# Editing a nanobody against a rhodanese-like protein

The target is a rhodanese-like domain-containing protein from Flavobacteriaceae.

Target sequence: MITLEDFKKEVIGKNVQLIDVRTKREYISGHIDNAILIPIANKEYFITEVQKLDKNKPVYIYCHTGVRSKKASSLLEEIGFLKIYNFTDGWKVWSKQQTP

Starting nanobody, numbered sequentially rather than by an antibody scheme: EVQLVESGGGVVQPGGSLRLSCAASGFTLSRYLMYWYRQAAGIERELIASIMSSGETLYVDSVKGRFTISRDNSENTMYLQMNSLRAEDTGLYYCATLIKLRDRAVDVWGQGTLVTVSS

Folding the sequences together gives this model.
């Protein structure tokens, strides 16, 4: 779990592994800049796509309100990712807290 | 020392079957998410099947209904039963996993076993 303020520090303007685990429709409607869409709804697709990531580097994940990203976090842990940061506030909070 | 060793590859005609084995040593296979990959000539390795520590199995669409992962925990061995084989299944088959060390994750791969599907 990571706070909004720490998430901003780690993610904004940086080349990090940032994953949006929501649906494609949600992602198209708005997402955090530079987030890569890997929906959690299909586990086999999720496992396949996250193999492209570096398991030794931090991975930051979010969904709308934290429920789906909690499931994704558990799966990343089983896969063997060491540094998993779940932004549980999600798109709901991010879309309201962004400043110009 | 951790090791994975595949076996069971060979030459088979289209429509045939093969059973691959992946023997693990140095760790308990059933405690890890285990993978089967394949690599055709000139192509990157592709993930084709997985078995989770819970026993849940996952497959890519191209092998669904034809391939089955299983494991025998008493033998510390994972299997891939391949049925209805096609020419496009030809390639080098690897088993793999990710072992967590205190400060890093380490990929463990077997040497691969060759499957050739030809008429």
């Amino acid at each position: 779990m990571i706070t909004l303020e720490d998430f901003k520090k780690e993610v904004i303007g940086k080349n990090v592994q940032l994953i949006d685990v929501r649906t494609k429709r949600e992602y198209i409607s708005g997402h955090i800049d530079n987030a890569i869409l890997i929906p959690i709804a299909n586990k086999e697709y999720f496992i396949t796509e996250v193999q492209k990531l570096d398991k030794n580097k931090p991975v930051y994940i979010y969904c709308h309100t934290g429920v789906r990203s909690k499931k994704a976090s558990s799966l990343l842990e089983e896969i063997g990712f060491l540094k998993i940061y779940n932004f549980t506030d999600g798109w709901k909070v991010w879309s309201k807290q962004q400043t110009p | 020392e951790v090791q994975l060793v595949e076996s069971g590859g060979g030459v088979v005609q289209p429509g045939g079957s093969l059973r691959l084995s992946c023997a693990a040593s140095g760790f308990t296979l059933s405690r890890y998410l285990m993978y089967w990959y394949r690599q055709a000539a000139g192509i990157e390795r592709e993930l084709i099947a997985s078995i989770m520590s819970s026993g849940e199995t996952l497959y890519v669409d191209s092998v669904k209904g034809r391939f089955t992962i299983s494991r025998d925990n008493s033998e510390n061995t994972m299997y891939l039963q391949m049925n209805s084989l096609r020419a496009e299944d030809t390639g080098l088959y690897y088993c793999a996993t990710l072992i967590k060390l205190r400060d890093r994750a380490v990929d463990v791969w077997g040497q691969g076993t060759l499957v050739t599907v030809s008429s």

All structures here are computed models, and all binding outcomes are predictions, not measurements.

## CDR1 and CDR3 along the target's helices and loops

The first variant carries Y35M, in CDR1, and it ranks higher than the starting design. The binder's Tyr35 lies against Gln51, in a target helix, and hydrogen-bonds to it, whereas Met35 only grazes that residue and the target's Ile47. Elsewhere, the binder's Ser50 gains a hydrogen bond to target Glu44, and its Leu98 and Ala105 settle against target Ile79 and Lys55, respectively. In exchange, binder Lys64 loses a salt bridge with Glu44, and binder Lys100 comes away from target Gly80. A flexible side chain in place of a rigid ring may let the surrounding surface seat better. This variant becomes the baseline, the design on which further edits are made and judged.

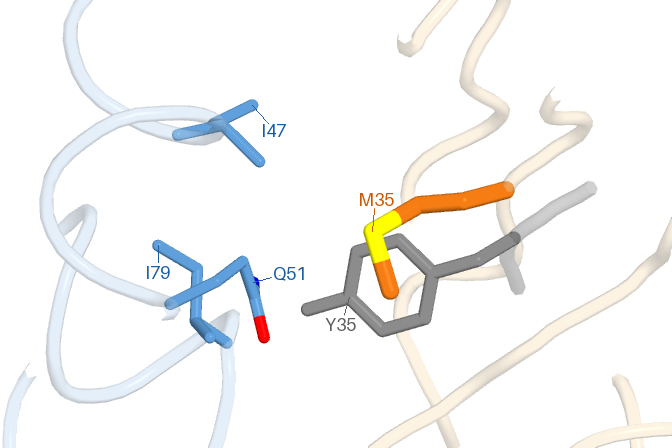
Y35M beside target Ile47, Gln51 and Ile79, with the old side chain in gray, the new one in orange and the target's residues in blue. Each close-up shows one of several predicted models, with close polar atoms joined by dashes; the text follows the consensus of the predictions, so the two can differ.

Adding Y32H in CDR1 and D103G in CDR3 is expected to enhance affinity. His32, like the tyrosine before it, only brushes target Glu78. Asp103 has slight contact with target Asn56 and Leu82, and Gly103 keeps just the touch on Leu82. The binder's Tyr59 also loses a backbone hydrogen bond to target Glu44. These contacts do not explain the gain, and neither edit can be credited alone. Both pass into the baseline.

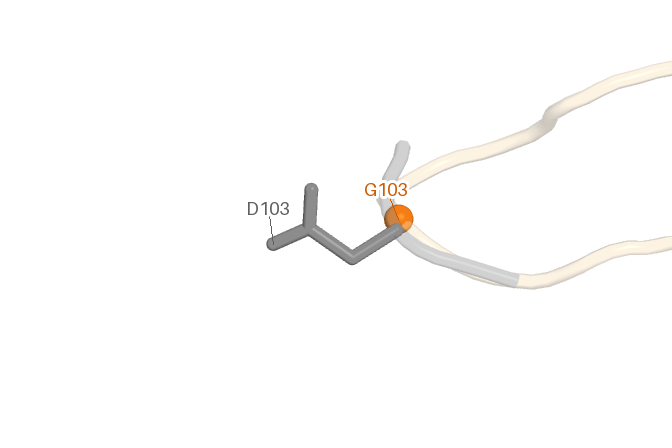
D103G in the binder, with no target residue near enough to be drawn.

With L98F, in CDR3, the design ranks lower than the baseline. Leu98 rests against the target's Lys55, Ile79 and Gly80, reaching both helix and loop residues. Phe98 holds on to Ile79 alone. The ring offers more hydrophobic surface, but its flat, rigid shape seems a poorer match for this junction, and the edit is dropped.

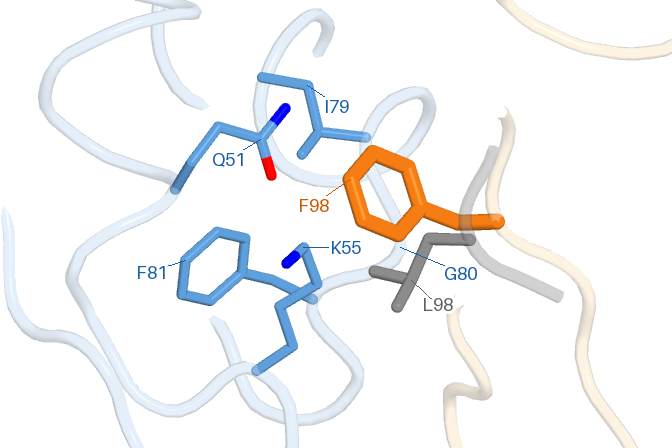
L98F among target Gln51, Lys55, Ile79, Gly80 and Phe81.

## CDR2 and the helix bearing target Glu44

The CDR2 edit S50R gives what is expected to be a much weaker binder. In the baseline, the small hydroxyl side chain of Ser50 hydrogen-bonds to target Glu44. Arginine might look like a natural partner for that acid, but the variant cannot be placed reliably on the target, so its contacts are unknown. A plausible reading is that a long side chain has no room here, whatever its charge. Ser50 stays.

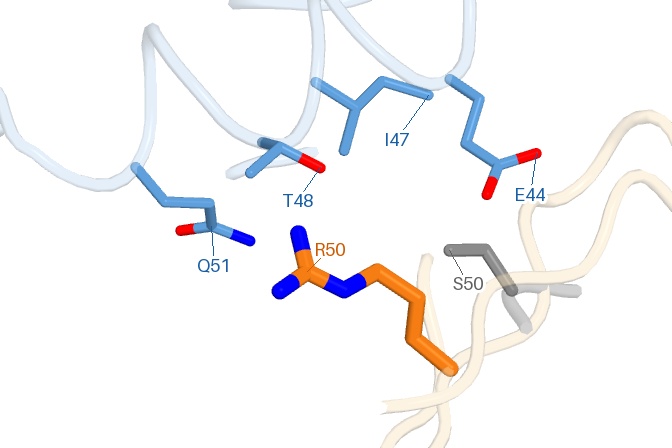
S50R with target Glu44, Ile47, Thr48 and Gln51.

Pairing M35G in CDR1 with L58W in CDR2 makes the design rank far lower. Met35 lightly touches target Ile47 and Gln51, while Leu58 lies across target Lys43 and Glu44. After the edits, no dependable binding arrangement emerges. Glycine could leave a cavity and tryptophan could crowd the helix, but the two effects cannot be separated. Neither edit is kept.

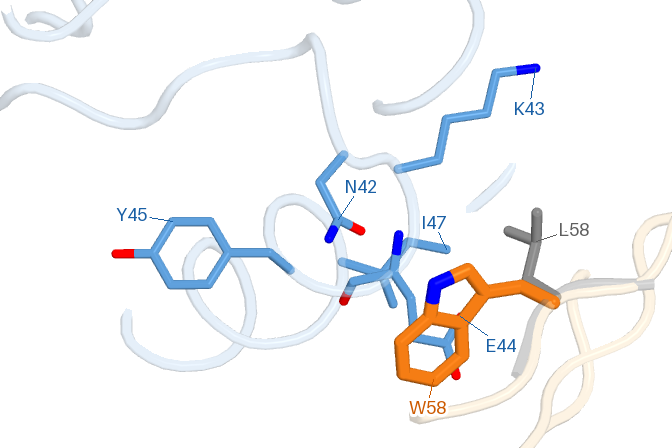
L58W near target Lys43, Glu44 and Ile47, with the variant laid onto the earlier design's pose.

## CDR3 around target Leu82

K100F, in CDR3, is expected to reduce affinity sharply. Lys100 makes only glancing contact with Leu82, in a target loop. Phenylalanine could in principle pack against a leucine, yet the modeled complex is too uncertain to show any such contact. The lysine's slight contact does not explain so large a drop, which cautions against assuming that a lightly engaged residue is free to change. The baseline keeps Lys100.

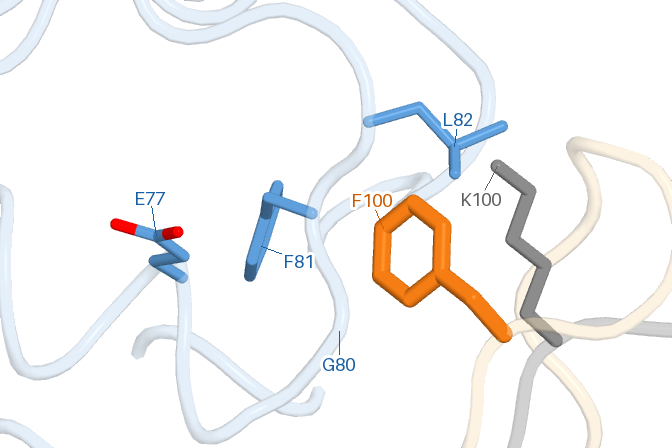
K100F alongside target Glu77, Gly80, Phe81 and Leu82.

Further along CDR3, the A105D variant ranks far below the baseline. Ala105 nestles against target Lys55 and Leu82 and forms a backbone hydrogen bond with target Asn56. With aspartate, the binder has no well-defined position on the target. Although a lysine is nearby, a larger, charged group may be hard to fit where the chains approach so closely, and stripping water from a carboxylate is costly. Alanine is retained.

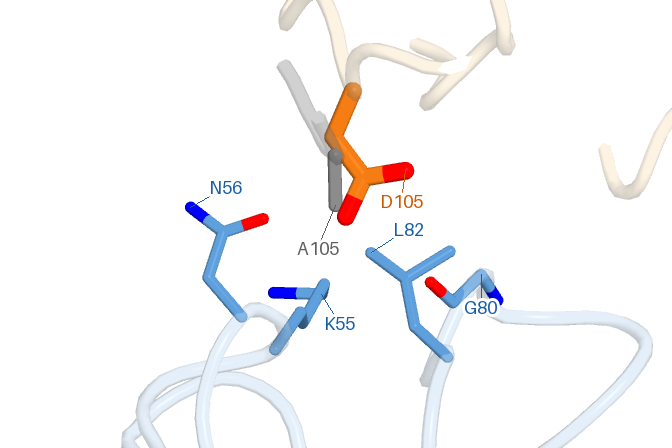
A105D with target Lys55, Asn56, Gly80 and Leu82.

## CDR2 and CDR1 against the target helices

Changing CDR2 with L58N is expected to yield a weaker binder. Leu58 packs against target Lys43 and Glu44, but Asn58 hardly reaches either, and the binder's Leu33 also loses its packing on target Glu78. Lysine and glutamate have hydrocarbon stems beneath their charged tips, and leucine probably covers these better than a polar amide does. The edit is set aside.

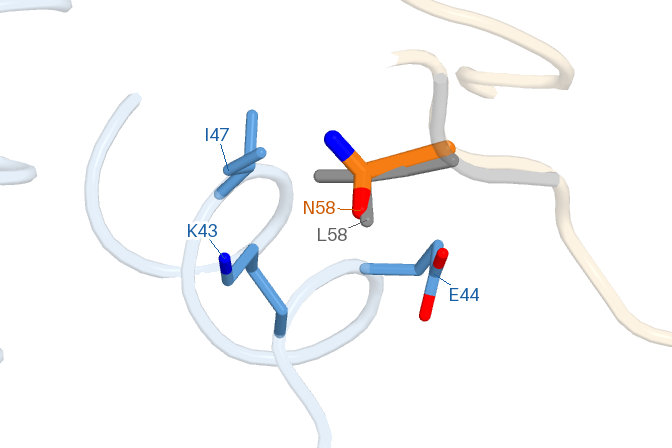
L58N next to target Lys43, Glu44 and Ile47.

The S50H variant ranks far lower. It replaces the serine that hydrogen-bonds to target Glu44, and the resulting complex is too doubtful for new contacts to be read. Histidine can donate a hydrogen bond, as arginine can, but both are much larger than serine. Their shared outcome suggests that space is the constraint at this CDR2 position, so serine again remains.

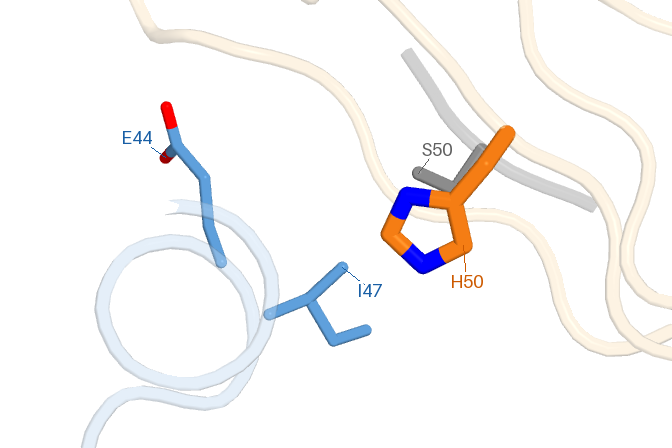
S50H beside target Glu44 and Ile47.

Together, L33Y in CDR1 and L58I in CDR2 are expected to reduce affinity. Leu33 spans target Ile47, Glu78 and Ile79, whereas Tyr33 misses Ile47. Ile58 keeps the contact with target Glu44 but trades target Lys43 for Ile47. Packing is also lost between binder Leu47 and target Ile47, and between binder Leu98 and target Ile79. The binder's Asp107 gives up a salt bridge with target Lys55, and its Asp61 comes near the like-charged Glu44. Such scattered changes suggest that the whole binder shifts, though either edit could be responsible. Neither is carried forward.

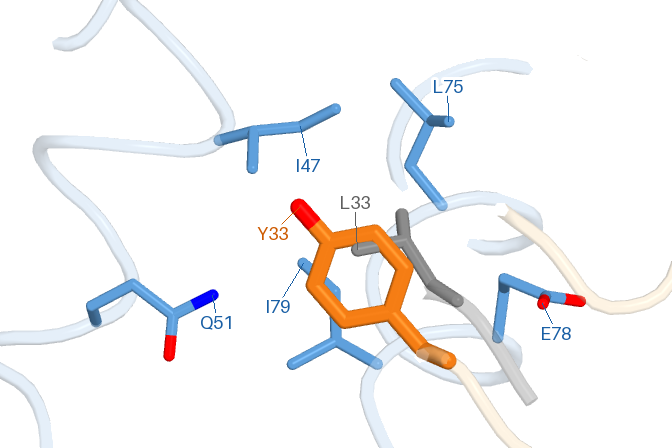
L33Y among target Ile47, Gln51, Leu75, Glu78 and Ile79.

## CDR3 and the loop at target Asn56

R104D reverses a charge in CDR3, and the variant ranks lower. Arginine and aspartate both just skim target Asn56 and Leu82, so the contacts offer no explanation. One possibility is that an extra acid alters the shape the binder's loop prefers. Arg104 stays in place.

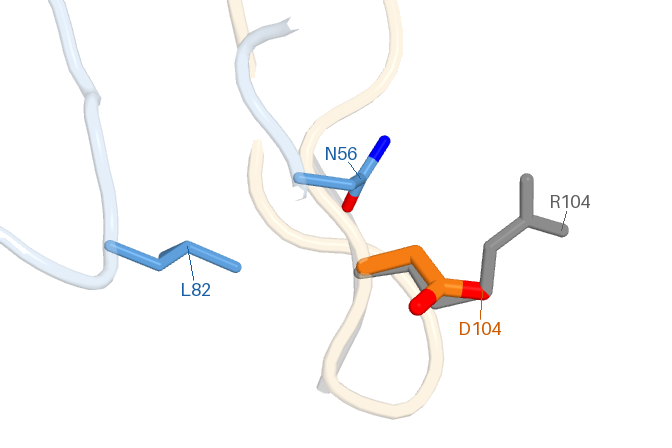
R104D near target Asn56 and Leu82.

At the neighboring position, G103I is expected to make a much weaker binder. Gly103 grazes target Leu82, and Ile103 adds only a faint touch on target Asn56. The larger changes lie elsewhere in CDR3: Lys100 gains packing on target Gly80, but target Lys55 loses both its packing with binder Ala105 and its salt bridge with binder Asp107. Glycine permits backbone angles that a branched residue resists, so isoleucine may reshape the loop and loosen its hold on Lys55. Glycine is kept.

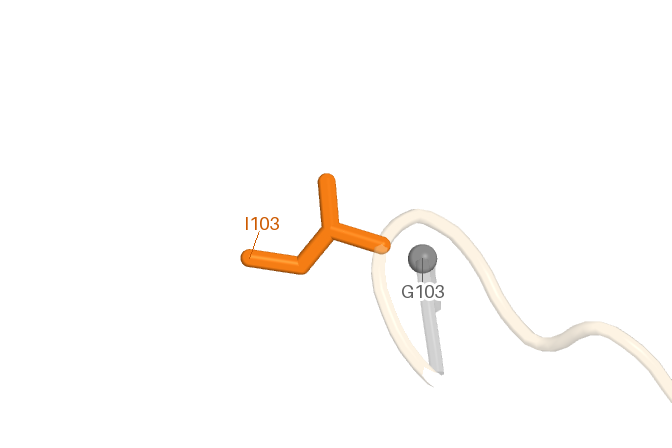
G103I in the binder, where no target residue lies close enough to appear.

A variant combining L33M in CDR1 with A105Y in CDR3 ranks far lower. Both original residues are well engaged, Leu33 with target Ile47, Glu78 and Ile79, and Ala105 with target Lys55, Asn56 and Leu82. The edited binder finds no convincing placement. As with A105D, the result fits the idea that position 105 has little spare room, but the methionine may contribute too. The baseline is unchanged.

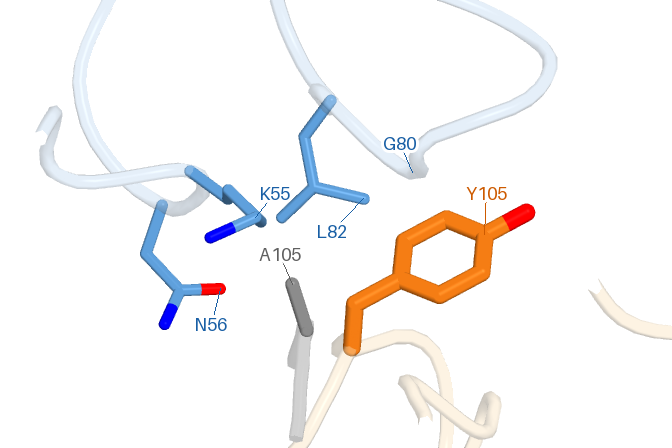
A105Y with target Lys55, Asn56, Gly80 and Leu82.

## CDR2 and CDR1 near target Glu78

Introducing M52F in CDR2 along with V106T in CDR3 is expected to reduce affinity. Phe52 lies against the same target helix residues as Met52, namely Leu75 and Glu78. Neither valine nor threonine at position 106 makes lasting contact with the target. The contacts therefore reveal neither the cause of the decline nor the edit behind it, and both edits are discarded.

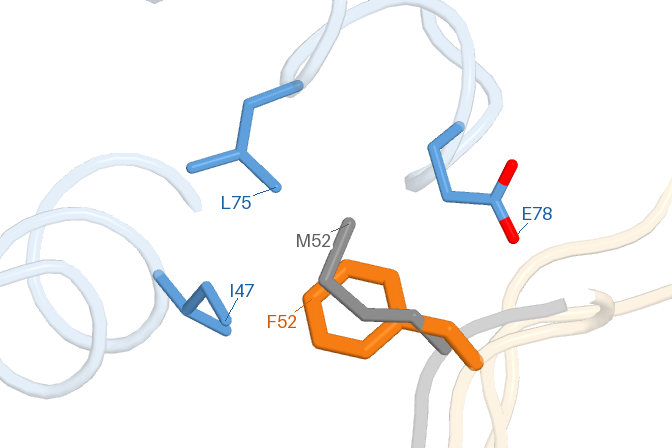
M52F beside target Ile47, Leu75 and Glu78.

The CDR1 pair H32K and M35A ranks far below the baseline. His32 only brushes target Glu78, and Met35 only brushes target Ile47 and Gln51, yet replacing them leaves the complex without a reliable arrangement. Both variants that cut position 35 down to a tiny residue fare badly, hinting that methionine fills useful space. Each includes another edit, however, so this remains an inference. His32 and Met35 are retained.

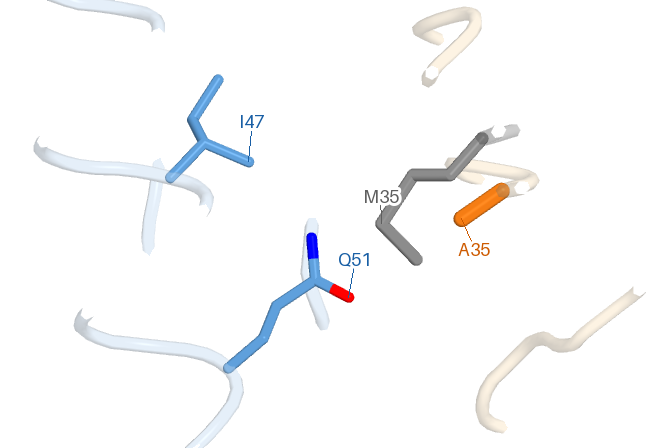
M35A near target Ile47 and Gln51.

## Around target Lys55 and Lys43

The CDR3 edit L98T is expected to enhance affinity greatly. Leu98 packs against target Lys55, Ile79 and Gly80. Thr98 gives up Ile79, keeps the others and adds a hydrogen bond to Lys55. Backbone hydrogen bonds also appear farther away, linking binder Leu33 to target Glu78, and binder Ala49 and Ser50 to target Glu44. Set beside L98F, this suggests that a compact side chain with a hydroxyl suits the spot, offering the lysine a polar partner while letting the surfaces draw closer. This variant becomes the baseline.

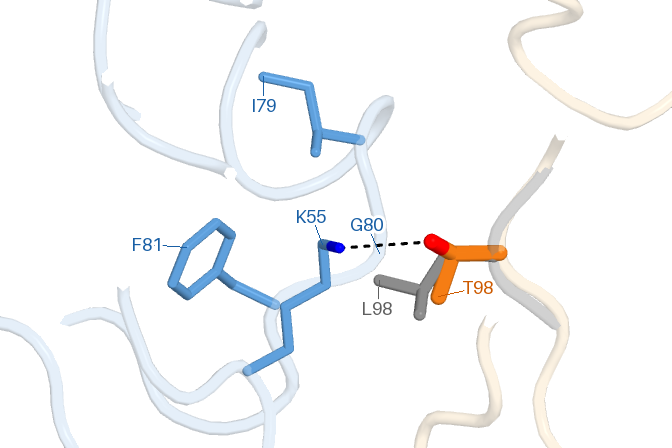
L98T among target Lys55, Ile79, Gly80 and Phe81.

With E56W in CDR2, the design ranks lower than this new baseline. Glu56 forms a salt bridge with target Lys43, while Trp56 finds no consistent partner. Target Glu44 also loses its packing with binder Leu47 and its backbone hydrogen bonds with binder Ala49 and Ser50. The charge pair may help hold this side of the nanobody against the helix, a job the large aromatic ring apparently does not take over. Glu56 stays.

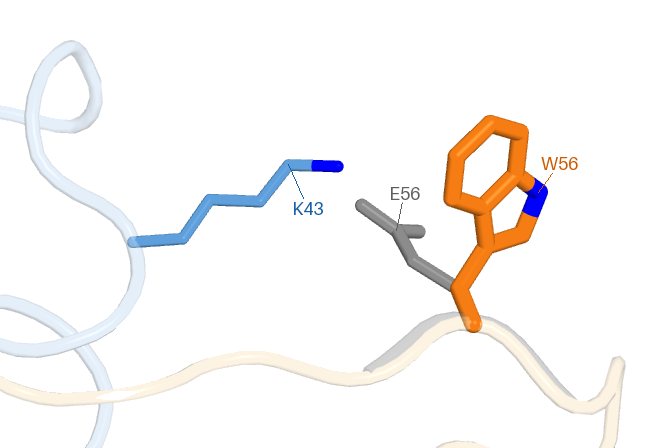
E56W next to target Lys43.

Combining M52F in CDR2 with D107E in CDR3 is expected to give a weaker binder. Locally little changes: Phe52 still meets target Leu75 and Glu78, and Glu107 preserves the salt bridge that Asp107 makes with target Lys55. However, binder Leu33 loses its packing on target Ile47 and its backbone hydrogen bond to Glu78, and binder Ala49 loses its backbone hydrogen bond to target Glu44. A bulkier or longer side chain may keep its own partners while nudging other residues apart. M52F is never tested alone, so the blame cannot be assigned, and neither edit is adopted.

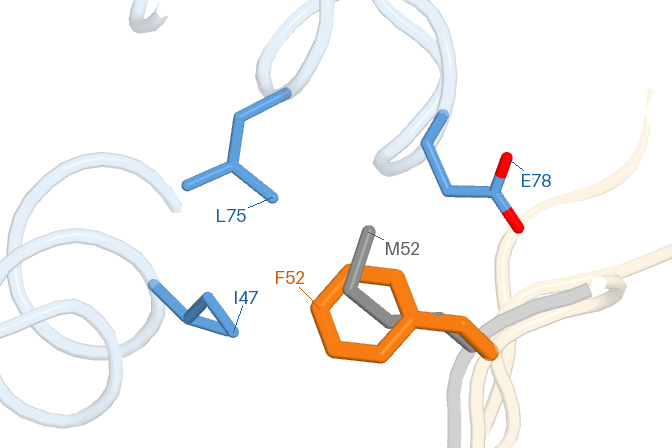
M52F with target Ile47, Leu75 and Glu78.

## The interface as a whole

The best design overall is the L98T variant, which carries Y32H, Y35M, L98T and D103G. It ranks far higher than the starting nanobody, and its interface is modeled with confidence.

Final sequence: EVQLVESGGGVVQPGGSLRLSCAASGFTLSRHLMMWYRQAAGIERELIASIMSSGETLYVDSVKGRFTISRDNSENTMYLQMNSLRAEDTGLYYCATTIKLRGRAVDVWGQGTLVTVSS

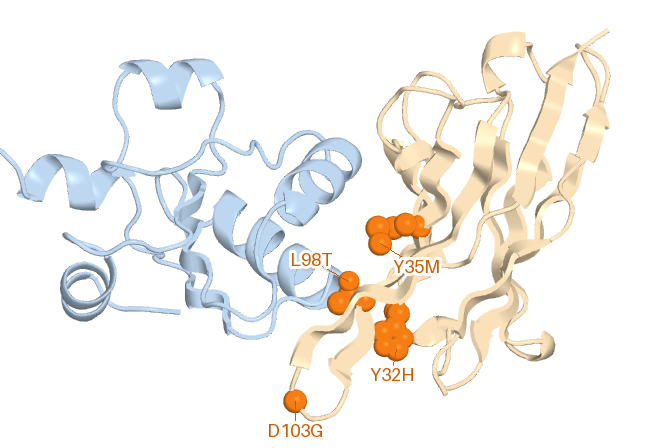
The whole final complex, with the target in pale blue, the binder in pale orange and the side chains that differ from the start as orange spheres.

Along the target helix bearing Lys43, Glu44, Ile47 and Thr48, the predictions favor a binder with a small hydrogen-bonding serine at 50, an acid at 56 and leucine at 58, supported by framework Leu47 and Ala49. Against target Leu75, Glu78 and Ile79, the favored design uses aliphatic Leu33 and flexible Met52 for packing, with Ser53 hydrogen-bonding to Glu78. Methionine is preferred to tyrosine at binder position 35.

At the target loops holding Lys55, Asn56, Gly80 and Leu82, the predictions favor compact, polar Thr98, small Ala105 and acidic Asp107, all of which engage Lys55. They also favor keeping the binder's Lys100, Gly103 and Arg104.

They argue most strongly against bulk at binder position 50, phenylalanine at 100, isoleucine at 103 and aspartate at 105. They also disfavor phenylalanine at 98, tryptophan at 56, asparagine at 58 and aspartate at 104. Tiny residues at 35 and aromatic ones at 33, 52, 58 or 105 look unpromising as well, though that evidence comes only from paired edits. In these models, the target favors modest side chains and well-placed polar partners over added bulk.